Student: The target is an ArsR family transcriptional regulator from Leucobacter, and the site spans helices, strands and a loop.

Its sequence is: MLTTSPRLDVMNRLGRAMADPTRSRILMTLLDGPAYPGALSRDLSLTRSNVSNHLTCLRDCGIVTAELEGRRTRYEIADPHLARALNALVDTTLSVDTDAPCIDPGCPVPGCCETGREQ

The starting design, a 92-residue minibinder, is: SNEERKEAVIIGSMFLGDVNKSIEDYVEGIKEAAEYLKKKRKKGISKEMLKAFKEYFLENLELYAKENKLSKKDYNEIKKLIEKLFKEIFNQ

Here is the predicted structure of the unmutated complex.
């Protein structure tokens, strides 16, 4: 059985998983139900190697599980509590002021400062 | 071992487990999986794990061939490709 991580480690693992745009697209698909790697590759226009690397990362971090089904492997979110938490996160509205000047050129949050209009 | 076989199926199905694939897409999946394994071989994947992957590729081909009613010619060509690619991987 996989061991649980300390609470800080859980937060950091989830943050890293969600920071990658491709991995986030895969996670959001899994929030809608179990998924198969072939379908993920087609539906998200990702190479099989890319999907494999992301799903392996998610599985090794304890975020998803894999179950064997004939020629395919079914992936799903590992824990119902995690699935509920992720659904709550994606239902959150973030009020982003796209007109506000972004004064920190070193901001590491993708899209936070980049969504402003060029004038 | 049983755990190696499970891992080979889990990883291999990411490349070969798609349904309703054309023969061309299936062959591309085999080639992509072989390239993936060549990279993992450089990182020290065991010969036992490579054998488990080969067994999975051949088993997957049997199922794919039945599902898609492959001709004997197409089946034999794909099997030959699998054997060739794994020979290359083992020789790294």

How should I read the results?

Tutor: Every structure and outcome here is a prediction, not an experimental finding. Each round makes changes to the template, the best binder so far, and is judged against it.

Student: Would p.Phe15Asn + p.Glu28Met hurt the binder's grip?

Tutor: Yes, predicted binding weakens. Helix 1 loses an aromatic ring and helix 2 an acid, but neither this variant nor the start docks convincingly, so contacts cannot say why.

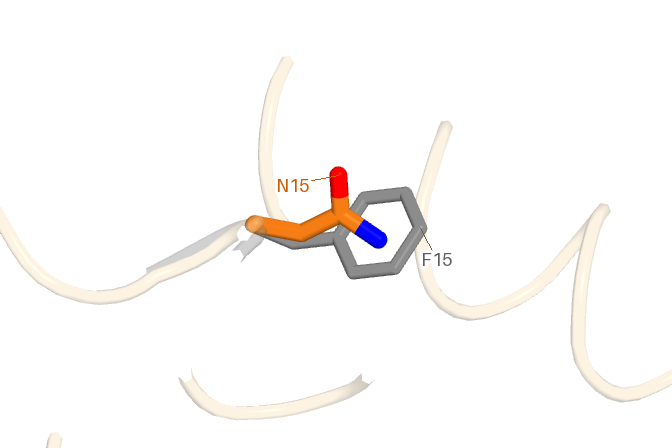
Close-up of p.Phe15Asn with the old binder laid onto the new pose, old side chain gray and new orange; target residues, otherwise blue, are too distant to appear. Dashes in these pictures mark polar contacts in a single prediction; the text follows the consensus of the predictions, so the two can differ.

Student: I need a binder at least as good as the template. Does p.Glu32Ser clear that bar?

Tutor: No, it is predicted to fall short. A helix 2 acid becomes small and neutral, with still no reliable placement to interpret.

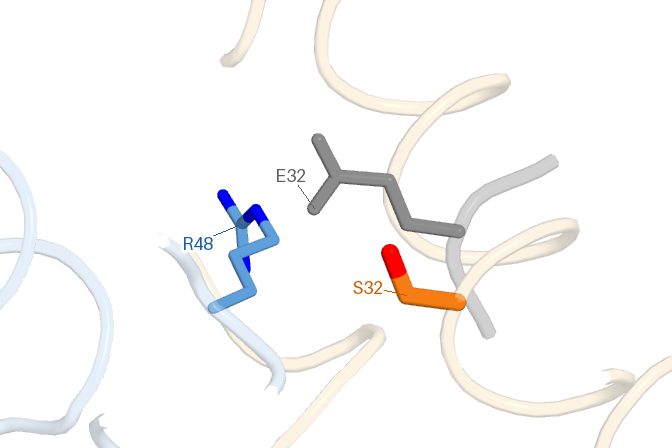
Close-up of p.Glu32Ser with target Arg48.

Student: Would you keep p.Ile10Tyr + p.Glu32Met + p.Tyr64Ile or drop it?

Tutor: Drop it; modelled binding suffers. Helices 1, 2 and 3 change together and docking stays uncertain, so the cause is unclear.

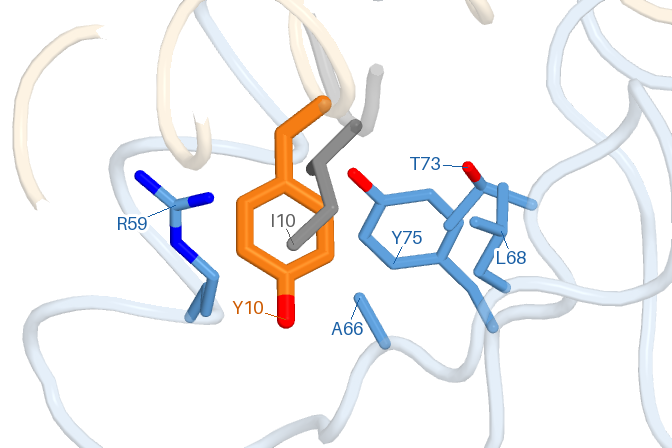
Close-up of p.Ile10Tyr with target Arg59, Ala66, Leu68, Thr73 and Tyr75.

Student: Would p.Ile10Met + p.Ser13Trp loosen the binder's hold?

Tutor: Yes, that is the prediction. Helix 1 gains a flexible side chain and a bulky ring, without any trustworthy interface emerging to explain the decline.

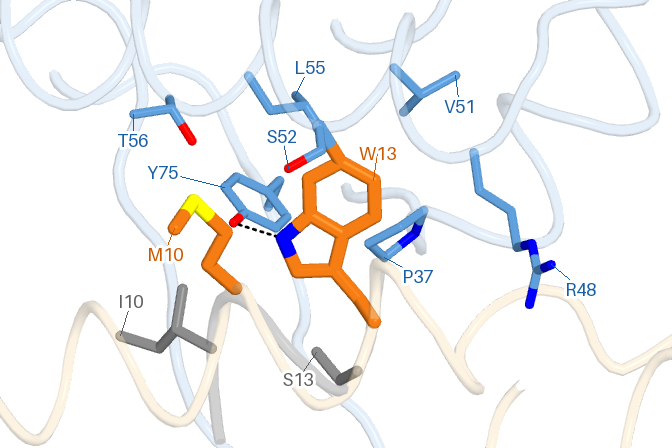
Close-up of p.Ile10Met + p.Ser13Trp with target Pro37, Arg48, Ser52 and Tyr75 among the residues drawn.

Student: Does p.Asn60Asp measure up to the template?

Tutor: Yes, and its predicted binding is far better, so it becomes the template. The binder now docks in a well-defined way, with Asp60 on helix 3 forming a salt bridge to Arg71 in the target's loop. Aspartate is nearly the same shape as asparagine, so the added negative charge probably supplies the anchor.

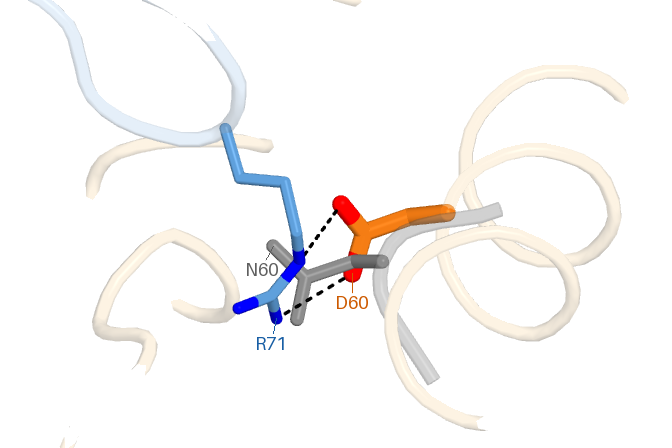
Close-up of p.Asn60Asp with target Arg71.

Student: Is p.Leu63Ile one to keep or drop?

Tutor: Drop it; computed binding suffers. Either helix 3 residue rests against target Arg71, but binder Glu67 loses its salt bridge to that arginine. Isoleucine branches closer to the backbone, which may disturb the local fit.

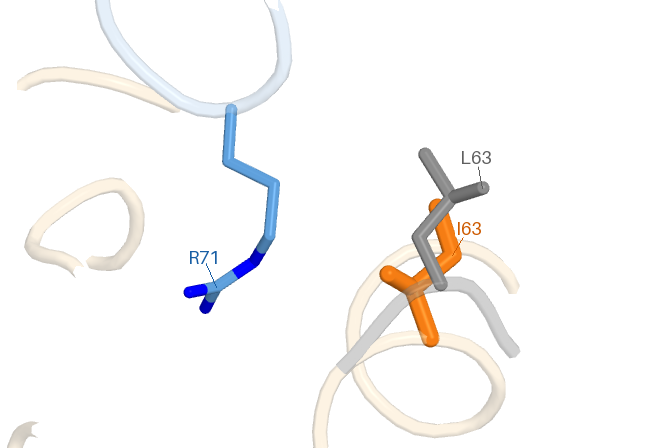
Close-up of p.Leu63Ile with target Arg71.

Student: Would p.Ile11Tyr + p.Val19Pro + p.Glu32Asp hurt the grip?

Tutor: Yes, predicted binding weakens greatly, and the docking becomes unreliable. In the template, Ile11 grazes target Ser52 and Thr56, loop residue Val19 has no consistent partner, and Glu32 pairs with target Arg48. Tyrosine may crowd the target's helix, but no change is isolated here.

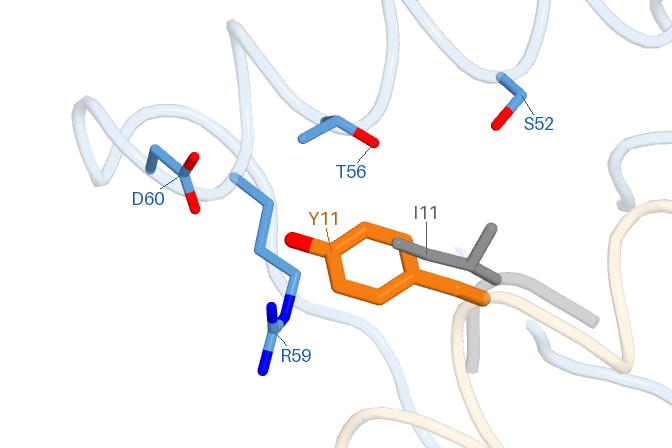
Close-up of p.Ile11Tyr with the target's Ser52, Thr56, Arg59 and Asp60.

Student: Does p.Ile11Tyr + p.Phe15Arg + p.Glu32Gln clear the bar?

Tutor: No, it is predicted to fall far short, with no dependable placement. The template's Phe15 lies against target Arg48, Ser49 and Ser52 and makes a backbone hydrogen bond to Arg48. Putting a positive charge there while neutralizing binder Glu32 plausibly repels Arg48, though the tyrosine may contribute too.

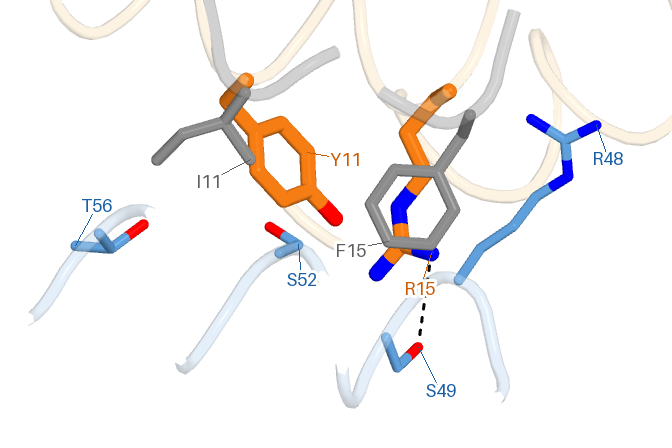
Close-up of p.Ile11Tyr + p.Phe15Arg with target Arg48, Ser49, Ser52 and Thr56.

Student: Would you keep p.Lys21Ala + p.Asp25Leu + p.Tyr26Ile?

Tutor: No; modelled binding suffers badly and the binder's position becomes uncertain. In the template, loop residue Lys21 sits near the like charge of target Arg48, while Asp25 and Tyr26 on helix 2 only brush target Arg48 and Arg71, respectively. Those contacts hardly explain the loss; perhaps these residues support the binder's own fold.

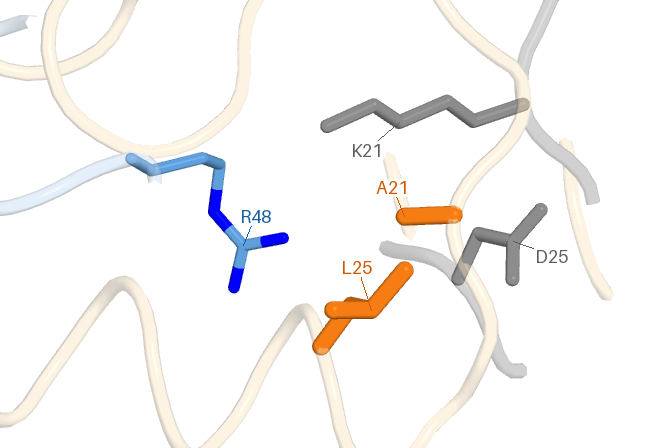
Close-up of p.Lys21Ala + p.Asp25Leu with target Arg48.

Student: Would p.Lys40His weaken binding?

Tutor: Yes, sharply, in the prediction, and no clear docking survives. Lys40 on helix 2 only skims target Asn53 in this template, so the contacts leave the size of the effect unexplained.

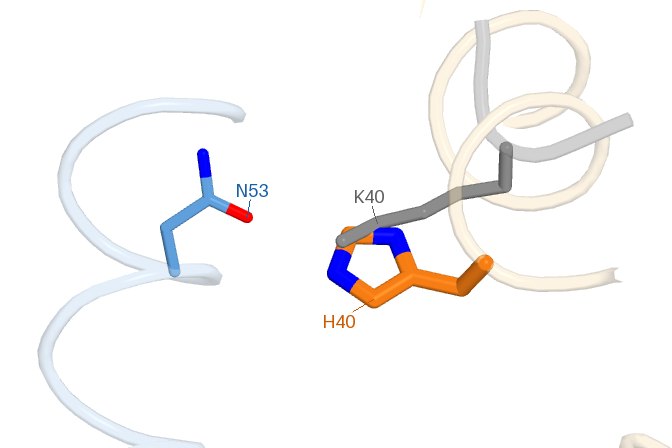
Close-up of p.Lys40His with target Asn53.

Student: Is p.Lys6Arg + p.Met14Ala + p.Val19Pro at least as good as the template?

Tutor: Yes, it is predicted to surpass it by far, and all three changes carry forward. Binder positions 6 and 19 lack steady partners beforehand; now Arg6 meets target Leu68 and Pro19 meets target Arg72. On helix 1, Met14 touches target Pro37, Ser52 and Tyr75, whereas Ala14 retains just Pro37.

Binder Ile10 also gains packing against target Ala66 and Leu68, and binder Ser13 against target Arg72. The smaller alanine may let helix 1 settle onto the target's strands while proline stiffens the binder's loop, but the credit cannot be divided.

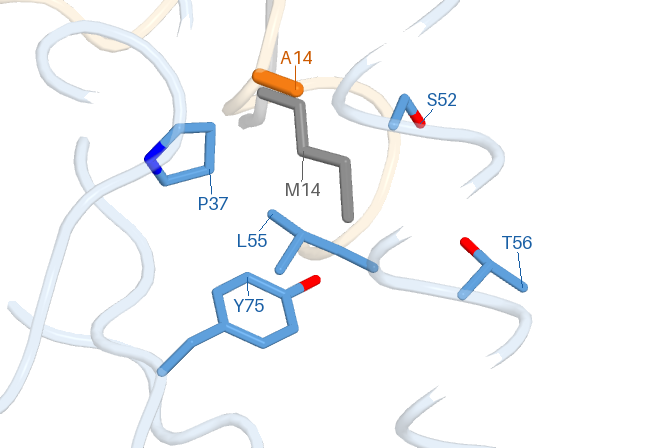
Close-up of p.Met14Ala with target Pro37, Ser52, Leu55, Thr56 and Tyr75.

Student: Keep or drop p.Val9Ala + p.Tyr36Phe?

Tutor: Keep it; predicted binding improves, making this the template. Ala9 on helix 1 preserves valine's contact with target Leu68. On helix 2, Tyr36 only grazes target Ser49, Ser52 and Asn53, whereas Phe36 sits against Ser49. Losing the hydroxyl may seat the ring better, although either change could be responsible.

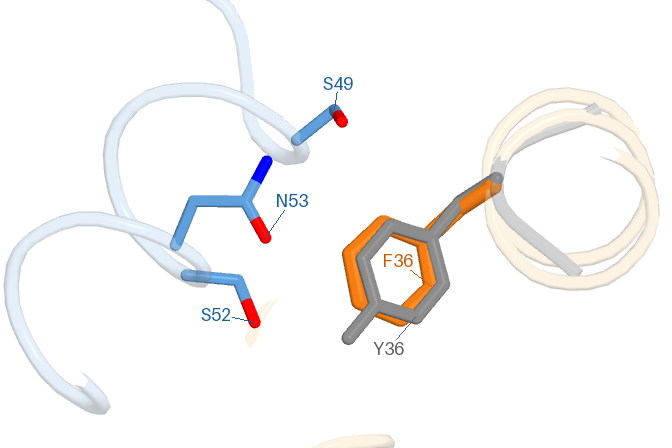
Close-up of p.Tyr36Phe with target Ser49, Ser52 and Asn53.

Student: Would p.Glu7Tyr + p.Ala14Met + p.Phe15Tyr hurt the binder's hold?

Tutor: Yes, computed binding is much weaker. Tyr7 forfeits Glu7's salt bridge to target Arg59, binder Arg6 ends up near that positive charge, and binder Phe36 leaves target Ser49. Met14 does add target Leu55 and Tyr75 to its contacts, and Tyr15 trades packing on target Ser49 and Ser52 for a hydrogen bond to Ser49. Apparently these new contacts cannot offset the losses.

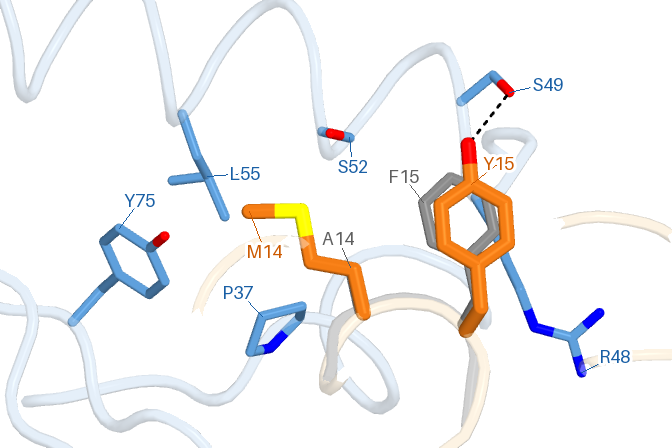
Close-up of p.Ala14Met + p.Phe15Tyr with target Pro37, Arg48, Ser49, Ser52, Leu55 and Tyr75.

Student: Does p.Phe15Val + p.Glu32Ser meet the template's standard?

Tutor: No, the prediction puts it far below. Val15 scarcely reaches target Arg48, Ser49 and Ser52, which phenylalanine covers. Ser32 gives up glutamate's packing and salt bridge with Arg48, and binder Leu16 loses its backbone hydrogen bond to target Arg71. Both replacements seem too short for this patch.

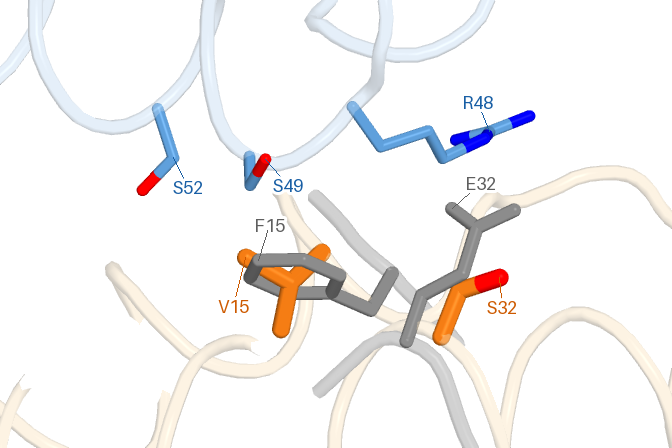
Close-up of p.Phe15Val + p.Glu32Ser with target Arg48, Ser49 and Ser52.

Student: Would you keep p.Glu32Asp on its own?

Tutor: Either way; predicted binding is about the same, so the template retains Glu32. Aspartate loses the packing against target Arg48 but holds the salt bridge, suggesting that charge matters more than length. It also hints that the other changes drive the loss in round 7.

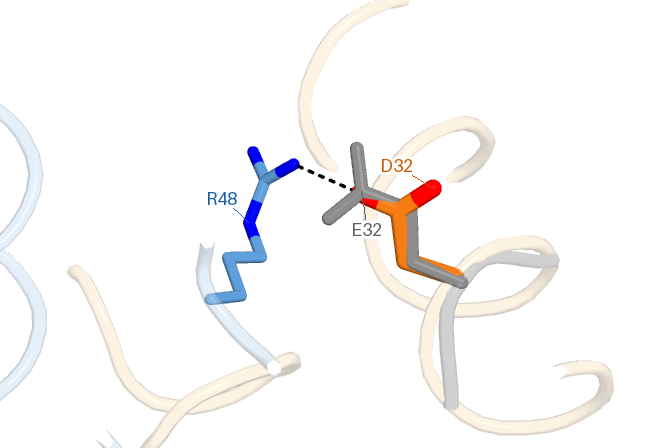
Close-up of p.Glu32Asp with target Arg48.

Student: Would p.Asp60Ser cost the binder any grip?

Tutor: Yes, binding is expected to weaken. The salt bridge to target Arg71 gives way to a glancing contact. Like the original asparagine, serine is polar but neutral, which supports a need for charge here.

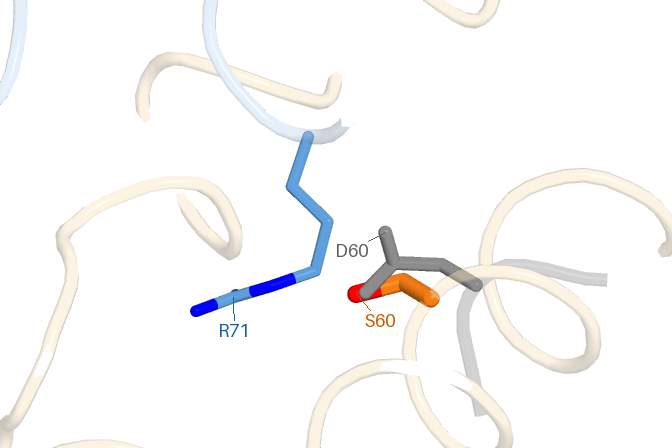
Close-up of p.Asp60Ser with target Arg71.

Student: Does p.Ile10Glu clear the bar?

Tutor: No, modelled binding falls short. Ile10 nestles against Ala66, Leu68 and Thr73 on the target's strands. Of those, glutamate keeps only Ala66, adding a salt bridge to target Arg59 and a hydrogen bond to target Tyr75, while binder Ala14 loses touch with target Ser52. The polar bonds probably fail to repay the lost packing and the cost of stripping water from a charge.

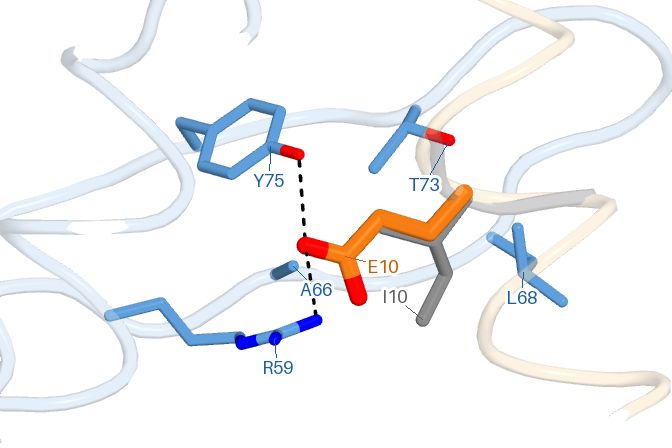
Close-up of p.Ile10Glu with target Arg59, Ala66, Leu68, Thr73 and Tyr75.

Student: Would you keep or drop p.Asp18Asn + p.Asp25Met + p.Asp60Gly?

Tutor: Drop it; predicted binding suffers heavily. Salt bridges from binder Asp18 to target Arg42 and from binder Asp60 to target Arg71 fade to faint contacts, while position 25 still just brushes target Arg48.

Binder Tyr56 gains packing and a backbone hydrogen bond with target Arg71, but binder Ala14, Leu16 and Pro19 lose their links to target Ser52, Arg71 and Arg72, respectively. The missing charges are a likely cause, and glycine may also loosen helix 3.

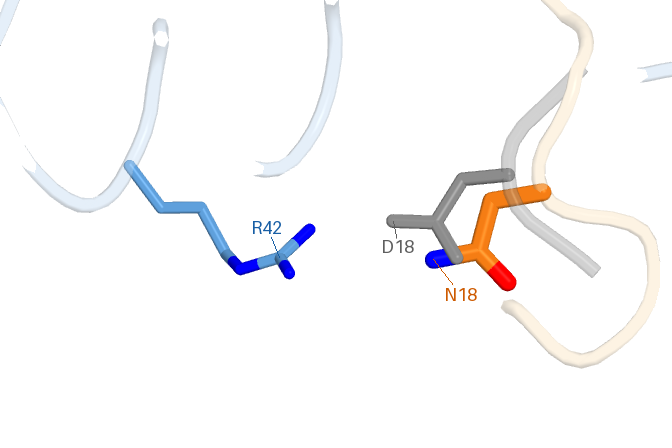
Close-up of p.Asp18Asn with target Arg42.

Student: Which design comes out best overall?

Tutor: The template from round 12, carrying p.Lys6Arg + p.Val9Ala + p.Met14Ala + p.Val19Pro + p.Tyr36Phe + p.Asn60Asp. It is predicted to bind far better than the start, with a confidently modelled interface.

Its sequence is: SNEERREAAIIGSAFLGDPNKSIEDYVEGIKEAAEFLKKKRKKGISKEMLKAFKEYFLEDLELYAKENKLSKKDYNEIKKLIEKLFKEIFNQ

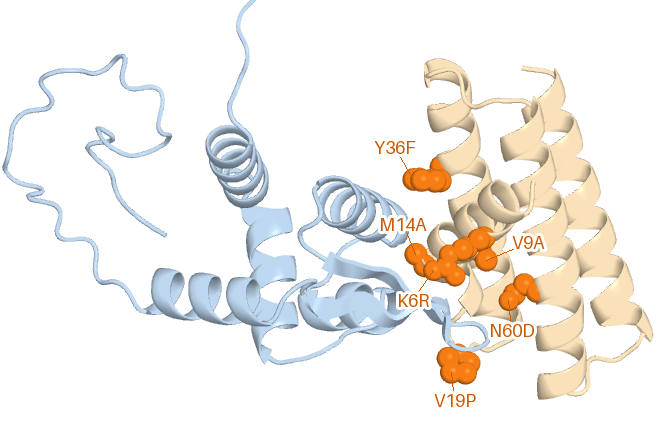
The whole final complex, target pale blue and binder pale orange, with side chains that differ from the start as orange spheres.

Student: So what does this target want from a binder?

Tutor: The predictions favor acids facing the target's arginines: Asp60 and Glu67 for Arg71, Glu7 for Arg59, Asp18 for Arg42, and either acid at position 32 for Arg48. The evidence is cleanest at binder position 60, whose neighbors Leu63 and Tyr64 also lie against target Arg71.

They also favor a close nonpolar fit, with binder Ile10 on the target's strands and Phe15 and Phe36 on the target helix bearing Ser49. A small Ala14 and a loop Pro19 belong to that arrangement, though their benefit appears only in combination. Binder Lys40, which in the final design hydrogen-bonds to target Asn53, is worth retaining.

They argue against neutralizing the paired acids, putting an acid at binder position 10 or swapping Leu63 for isoleucine. Less certainly, since these come with other changes, they discourage bulk at positions 11 and 14 and replacing Phe15.